Researcher: An aspartate held between two binder arginines marks this site on the bacterial nucleoid-associated protein DSY81_02700.

The target sequence is: MSTGDLGGLFQQAQKMQKELKAVQEDLKQRTVLGESGSGLIKVYASGQQEVLKVEIDPEVVDPEDIEMLEDLVLVAVQQALEKAKELSDQETSRVTGGMSFPGMA

The starting nanobody is: QVQLVESGGGLVQAEGSLRLSCLVSGDIGSVYILGWYRQAPGKQREFVARINQNGVTTYADSVRGRFTISKDNSKKTLYLQMGSLQPEDTAVYYCRLVDPSLYWGQGTQVTVSS

In silico complex, binder last:
């Protein structure tokens, strides 16, 4: 690889880093939905894996069975975050060609 | 489609022991919560115990120290080991899964005689 090729690779790395930052900013505006109990709990998260909103159907709110509500909420949150991570990974892979960089968020 | 089938219920004397099983069939997700509920005649269904995909457990106060929930991933089976049984433990016991849909088994009768 010649000296000119190394300079070109350096500029490609800088471009990739700018594109990755742009993807992360765009992911803030994207929303995914996790749900449980056939829609009794709905959780909305951003493409940056921030939980934005929780919706709870009153049918599942029973003071005599809080454990059910806890379980349904927990699974819905985990599904929302899992979908957000999948979205982030997909958008990041489109820029990196499938490479992962440790510590990159 | 997921199905839950309980077994192991029966008649047992007070202070006795019994082990319930729940066979989980079908595809379940990587994140789930399995559990046991029970319903005595004329009473509301109540929580007994739960276990998540990582083996973390929670118990109702009324059974803590007497019952043990566990699972065998290779057999796709949830267990409830019940010890020091008392007449108030008499109920239909239900297996339940959240994944993320909510599934219930048909129940198995446990009767504790004094």

How do they meet?

Modeller: Every structure and binding outcome here is computed, with nothing measured. Numbering runs sequentially along each chain, without an antibody scheme. That aspartate, target Asp71, pairs with binder Arg50 in CDR2 and Arg96 in CDR3. Its helix also carries the hydrophobic Met68, Leu72 and Val75, beside a target loop containing Gly37 and Ser38.

Researcher: What do S101D and L102I do in CDR3? Ser101 grazes that loop, and Leu102 rests on target Met68.

Modeller: The pair is predicted to boost binding and becomes the template, the design carried forward until another improves on it. Asp101 hydrogen-bonds to the side chain and backbone of target Ser38, while Ile102 contacts target Gly37, Met68 and Leu72. Either replacement could be anchoring CDR3.

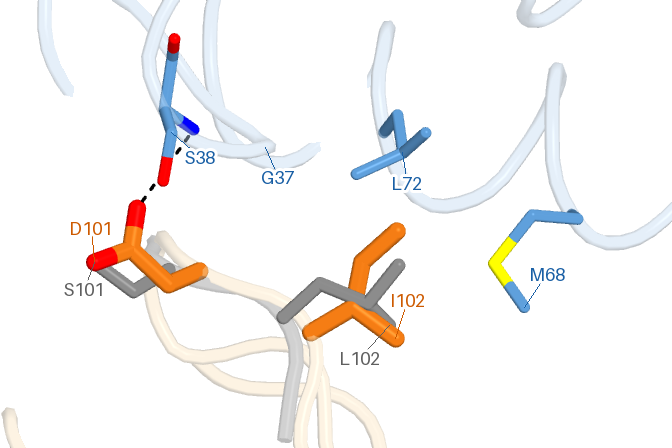
S101D and L102I, old side chains gray and new ones orange, with target Gly37, Ser38, Met68 and Leu72 in blue. Here and below, any dashes link polar atoms that lie close in one sampled model; only those that persist from model to model count as bonds in the text.

Researcher: And R96N, V98G and D101A? In CDR3, Arg96 contacts target Met68 and Asp71, Val98 covers target Leu72 and Val75, and Asp101 holds target Ser38.

Modeller: They are predicted to diminish binding sharply, leaving no reliable pose. Removing a salt bridge, hydrophobic packing and hydrogen bonds together probably costs too much.

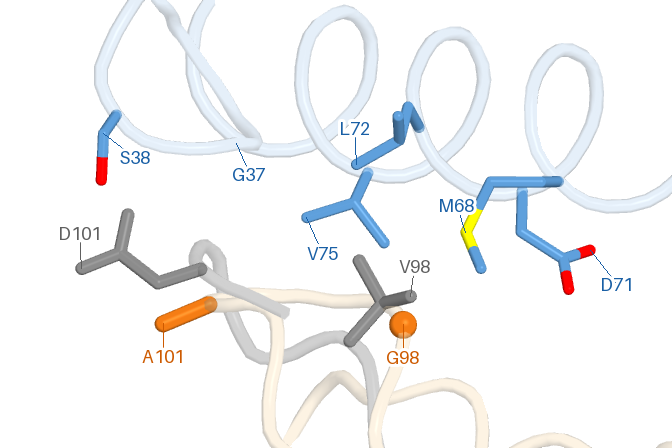
V98G and D101A, overlaid on the template's pose, near target Ser38, Leu72 and Val75.

Researcher: What about I33K with R50N? Ile33 in CDR1 lies against target Asp71, Leu74 and Val75. Arg50 forms salt bridges with target Glu70 and Asp71 and hydrogen-bonds to the Glu67 backbone.

Modeller: This variant is predicted to diminish binding greatly, and its placement is uncertain. Asparagine is presumably too short to replace arginine, and lacks its charge.

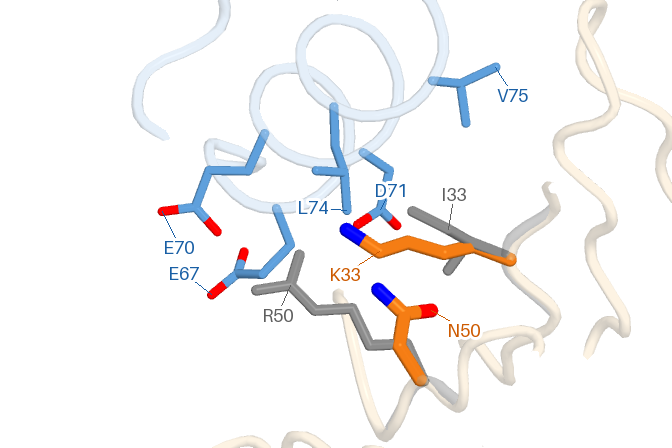
I33K and R50N, overlaid on the template's pose, near target Glu70, Asp71 and Leu74.

Researcher: Suppose R50T changes that arginine while I102T changes the isoleucine on target Met68 and Leu72?

Modeller: That is predicted to diminish binding steeply, with no dependable pose. Threonine likely sacrifices charge pairing at one position and hydrophobic surface at the other.

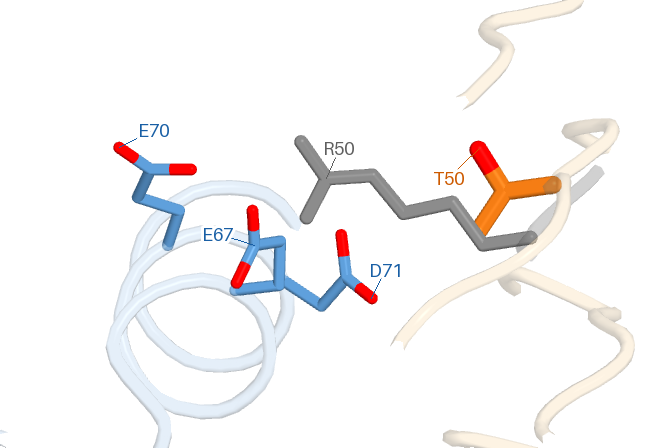
R50T beside target Glu67, Glu70 and Asp71.

Researcher: And I102T with P100S? Pro100 in CDR3 rests on target Ser36 and shares a backbone hydrogen bond with target Gly37.

Modeller: Together they are predicted to diminish binding. Ser100 hydrogen-bonds to target Gly37, Ser38 and Gln79, but Thr102 only brushes its neighbours, and binder Tyr37 loses target Met68. Looser hydrophobic packing may outweigh the new bonds.

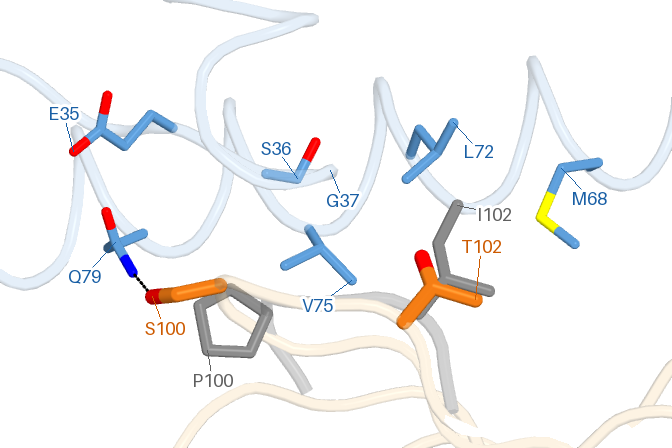
P100S and I102T with target Gly37, Met68, Leu72 and Gln79.

Researcher: How about S30D, I33L and V98A? Ser30 in CDR1 skims target Glu82, and the other two share target Val75.

Modeller: They are predicted to diminish binding severely. No clear pose emerges, though a smaller alanine and a differently branched leucine may fit the helix poorly.

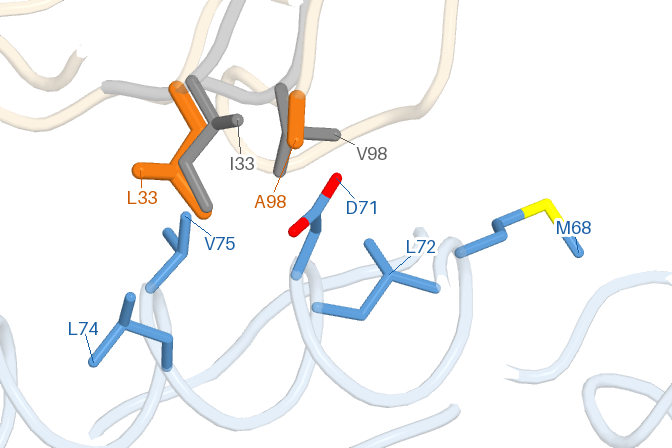
I33L and V98A with target Asp71, Leu72 and Val75.

Researcher: Take S30G, I33N and R50Y, at positions facing target Glu82, Leu74 and Glu70 respectively.

Modeller: The combination is predicted to diminish binding greatly, without a settled pose. Tyrosine cannot form salt bridges, and polar asparagine probably suits the hydrophobic contacts less well.

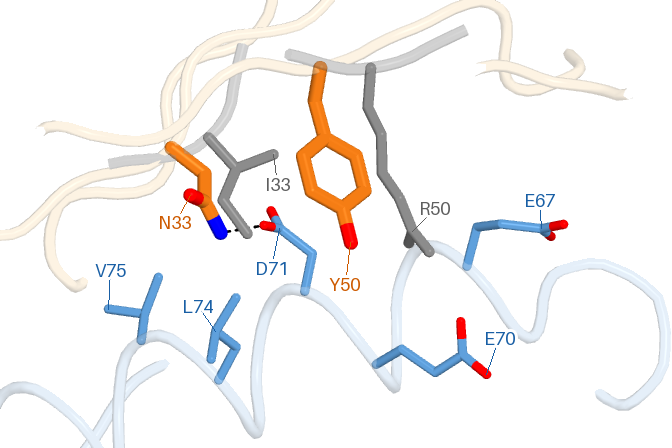
I33N and R50Y with target Glu70, Asp71 and Leu74.

Researcher: What of S30D, I33V and P100R, where the template meets target Glu82, the helix around Asp71, and Ser36?

Modeller: Predicted binding is about unchanged. Asp30 sits near the like-charged target Glu82, and Val33 keeps only target Asp71. Arg100 makes backbone bonds to target Gly37 and Ser38, and binder Val31 gains target Val75. Gains and losses may cancel, and the template stays.

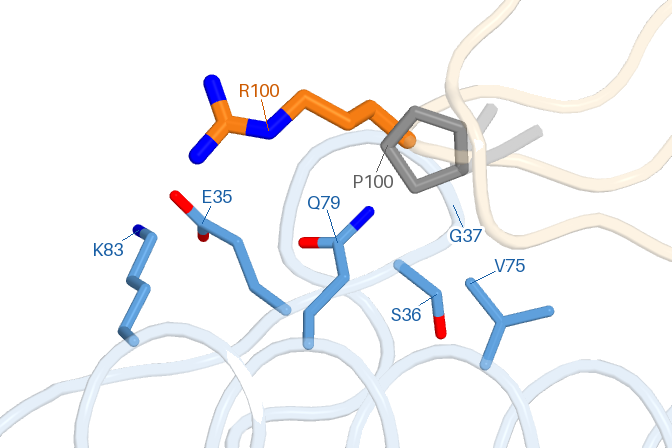
P100R near target Glu35, Ser36 and Gly37.

Researcher: And S30N, V98A and D101E, whose present residues face target Glu82, Leu72 and Ser38?

Modeller: These are predicted to diminish binding strongly, and no pose is trustworthy. Alanine may leave a gap over the helix, while glutamate may overshoot the serine.

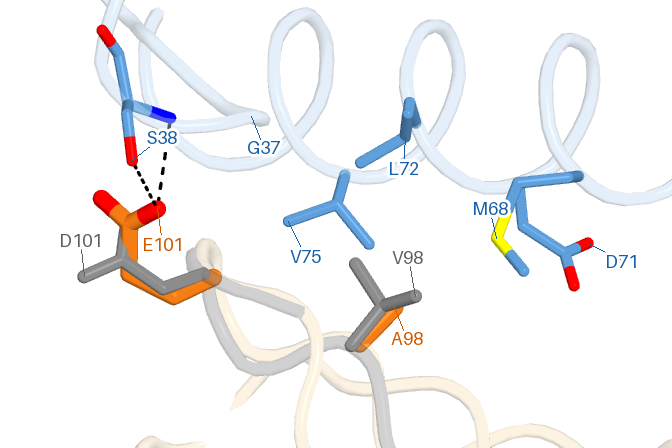
V98A and D101E with target Ser38, Leu72 and Val75.

Researcher: Consider S30Y, V31L and R50D. Ser30 and Val31 in CDR1 meet target Glu82 and Gln78, and Arg50 holds the acidic cluster.

Modeller: This set is predicted to diminish binding heavily. The pose is unresolved, but aspartate facing target Glu70 and Asp71 would likely be repelled.

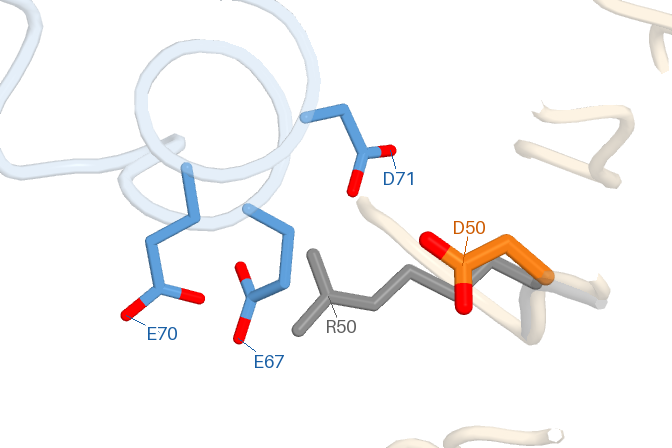
R50D beside target Glu67, Glu70 and Asp71.

Researcher: What happens with I33L and D101G, at the contacts with the target helix and Ser38?

Modeller: They are predicted to diminish binding sharply, with no convincing placement. Glycine gives up the side-chain hydrogen bonds, and leucine's shape may fit badly, but their effects cannot be separated.

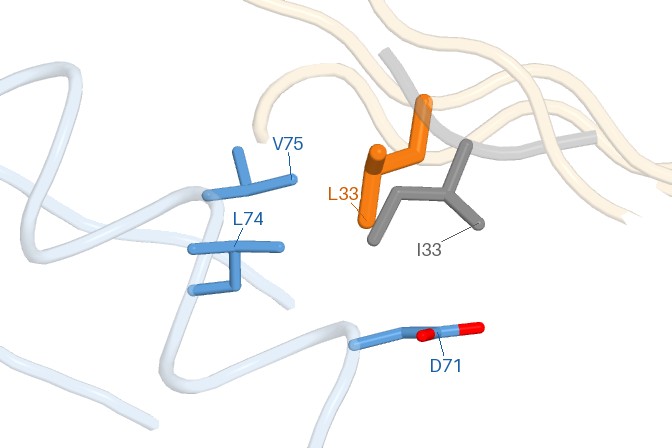
I33L beside target Asp71, Leu74 and Val75.

Researcher: And I33R, R50F and I102V? The first two positions share target Asp71, and the third covers target Met68.

Modeller: The trio is predicted to diminish binding greatly and yields no firm pose. An arginine at binder position 33 apparently cannot make up for the losses here.

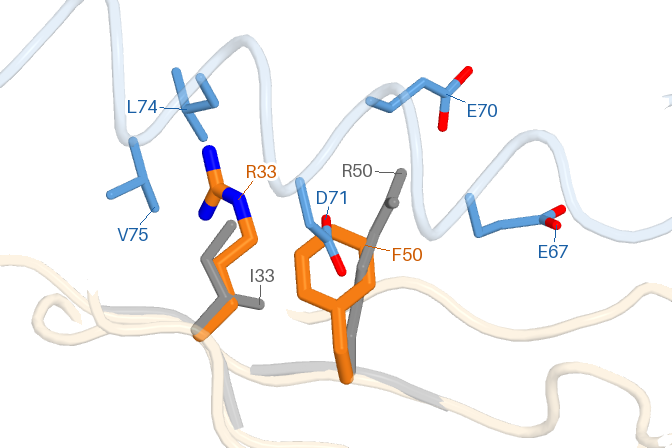
I33R and R50F, overlaid on the template's pose, near target Glu70, Asp71 and Leu74.

Researcher: I33N, R50N and R96H all replace residues touching target Asp71. What follows?

Modeller: They are predicted to diminish binding severely, leaving the arrangement uncertain. With both arginines gone, the aspartate probably lacks a charged partner.

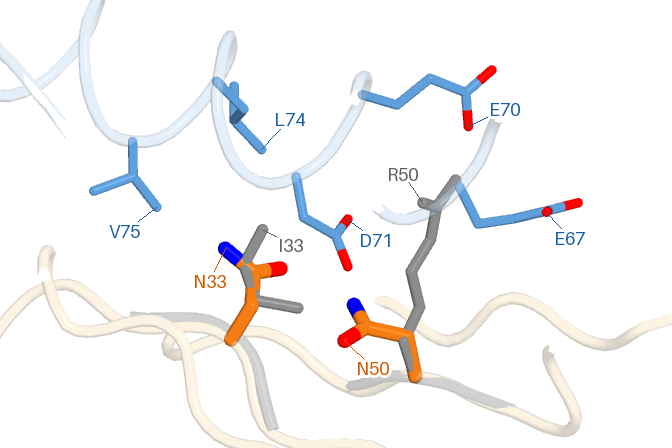
I33N and R50N, overlaid on the template's pose, near target Glu67, Glu70 and Asp71.

Researcher: And V31I with P100G? Val31 leans on target Gln78, and Pro100 meets target Ser36 and Gly37.

Modeller: Binding is predicted to stay roughly level, so the template is kept. Ile31 spreads across target Val75, Gln78 and Glu82. Gly100 makes backbone bonds to target Gly37 and Ser38, while binder Asp101 loses its bond to that serine's backbone. Position 100 may tolerate glycine because it works largely through its main chain.

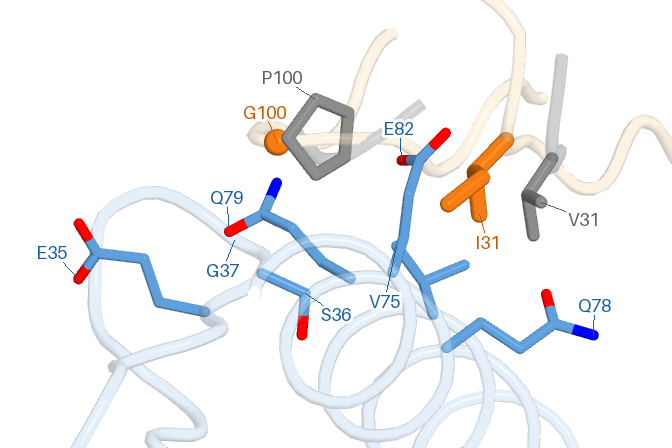
V31I and P100G with target Ser36, Gly37, Val75, Gln78 and Glu82.

Researcher: What about R96H with D101H, at the salt bridge to target Asp71 and the bonds to target Ser38?

Modeller: This variant is predicted to diminish binding. His96 still rests on target Met68 but makes no salt bridge, and His101 hardly reaches the loop. Binder Ile102 also loses target Met68. Mostly neutral histidine seems a poor substitute at one or both positions.

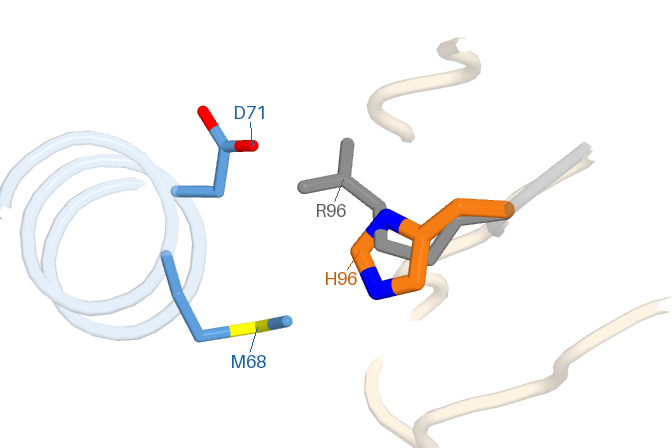
R96H beside target Met68 and Asp71.

Researcher: How do P100E and I102T fare? The proline and isoleucine both touch target Gly37, and the isoleucine also covers target Met68 and Leu72.

Modeller: They are predicted to diminish binding steeply, with no pose firm enough to read. Threonine probably weakens the packing, and glutamate brings negative charge to an acidic target, which may explain why this fares worse than P100S with I102T.

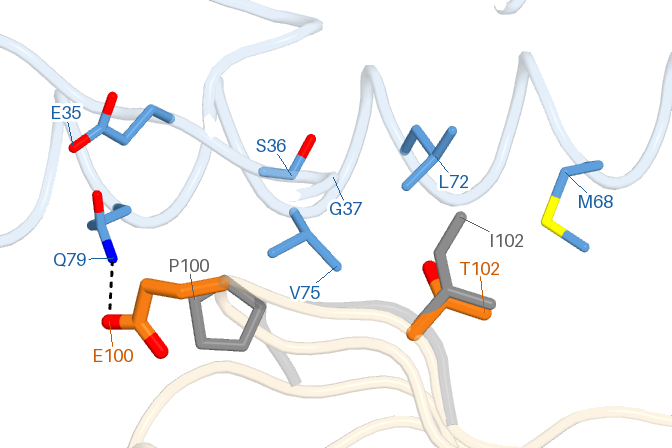
P100E and I102T with target Glu35, Gly37, Met68 and Leu72.

Researcher: And I33V, N52T and D99S? Ile33 touches target Asp71, Leu74 and Val75, while Asn52 in CDR2 and Asp99 in CDR3 make no consistent contact.

Modeller: This variant is predicted to boost binding, and all three replacements join the template. Val33 keeps only target Asp71, Thr52 grazes target Leu74, and Ser99 has no regular partner. Binder Val31 gains target Val75. These small shifts do not clearly explain the gain, though shedding a negative charge may help against an acidic surface.

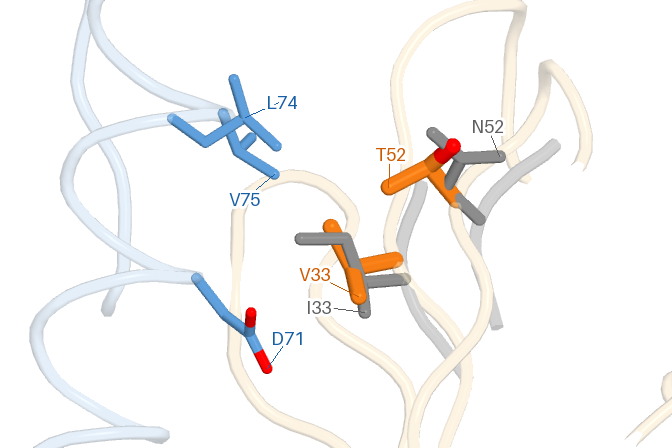
I33V and N52T with target Asp71, Leu74 and Val75.

Researcher: What do R96K and P100T do to that template? Arg96 holds target Met68 and Asp71, and Pro100 meets target Ser36 and Gly37.

Modeller: The pair is predicted to diminish binding. Lys96 retains the packing and salt bridge, and Thr100 makes backbone bonds to target Gly37 and Ser38. However, binder Asp101 loses its bond to the target Ser38 backbone, and binder Gln44 loses target Glu64. The contacts leave the cause unclear, but lysine may grip the aspartate less well than arginine does.

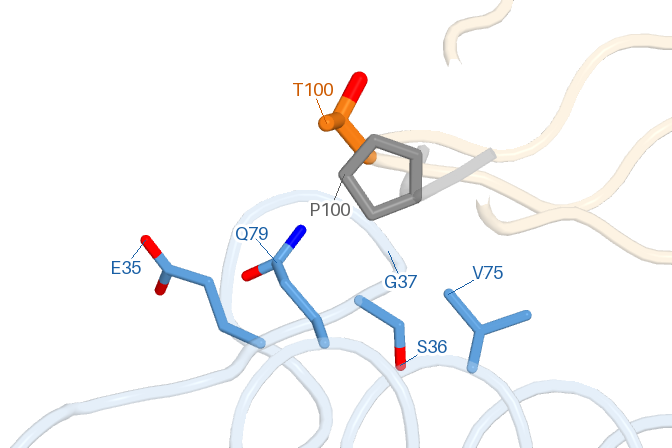
P100T near target Ser36, Gly37 and Gln79.

Researcher: And S30Y with V33H? In this template, Ser30 hydrogen-bonds to target Glu82 and Val33 sits against target Asp71.

Modeller: They are predicted to diminish binding greatly, and the placement is unreliable. Either ring may be too bulky where a small side chain sits close to the helix.

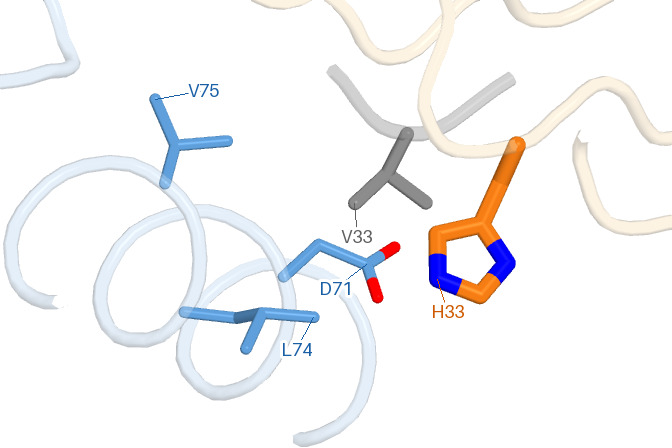
V33H beside target Asp71, Leu74 and Val75.

Researcher: Which design comes out best?

Modeller: The one carrying I33V, N52T, D99S, S101D and L102I. Together these are predicted to boost binding greatly over the start, with moderate confidence in the modelled interface.

Its sequence is: QVQLVESGGGLVQAEGSLRLSCLVSGDIGSVYVLGWYRQAPGKQREFVARITQNGVTTYADSVRGRFTISKDNSKKTLYLQMGSLQPEDTAVYYCRLVSPDIYWGQGTQVTVSS

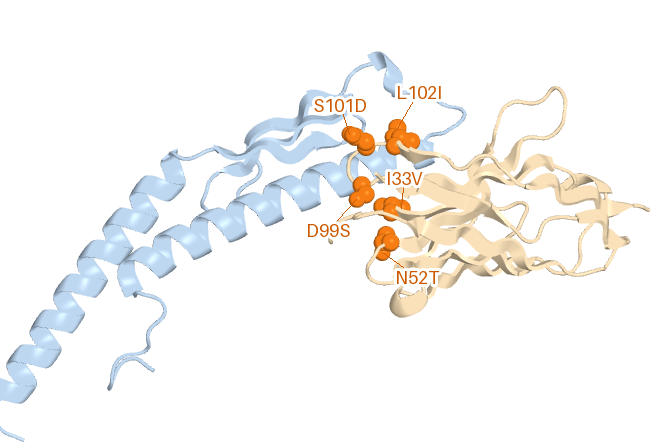
The final complex, target pale blue and binder pale orange, with the side chains that differ from the start as orange spheres.

Researcher: What does this target want from a binder?

Modeller: The predictions favor arginines at binder positions 50 and 96, both paired with target Asp71, with Arg50 also reaching target Glu70. Beside them, they favor branched hydrophobic side chains, Val98 and Ile102, over target Met68, Leu72 and Val75, and valine or isoleucine at binder positions 31 and 33. Binder Asp101 and the backbone of position 100 hold the target loop at Gly37 and Ser38. Framework Tyr37, Gln44, Phe47 and Trp104 add contacts, though no variant tests them.

Because replacements come in groups, blame for any one is tentative. Still, the predictions argue against replacing either arginine, shrinking Val98, making position 102 polar or giving up Asp101. They also disfavor leucine and polar or charged side chains at position 33, and acidic ones at 50 or 100.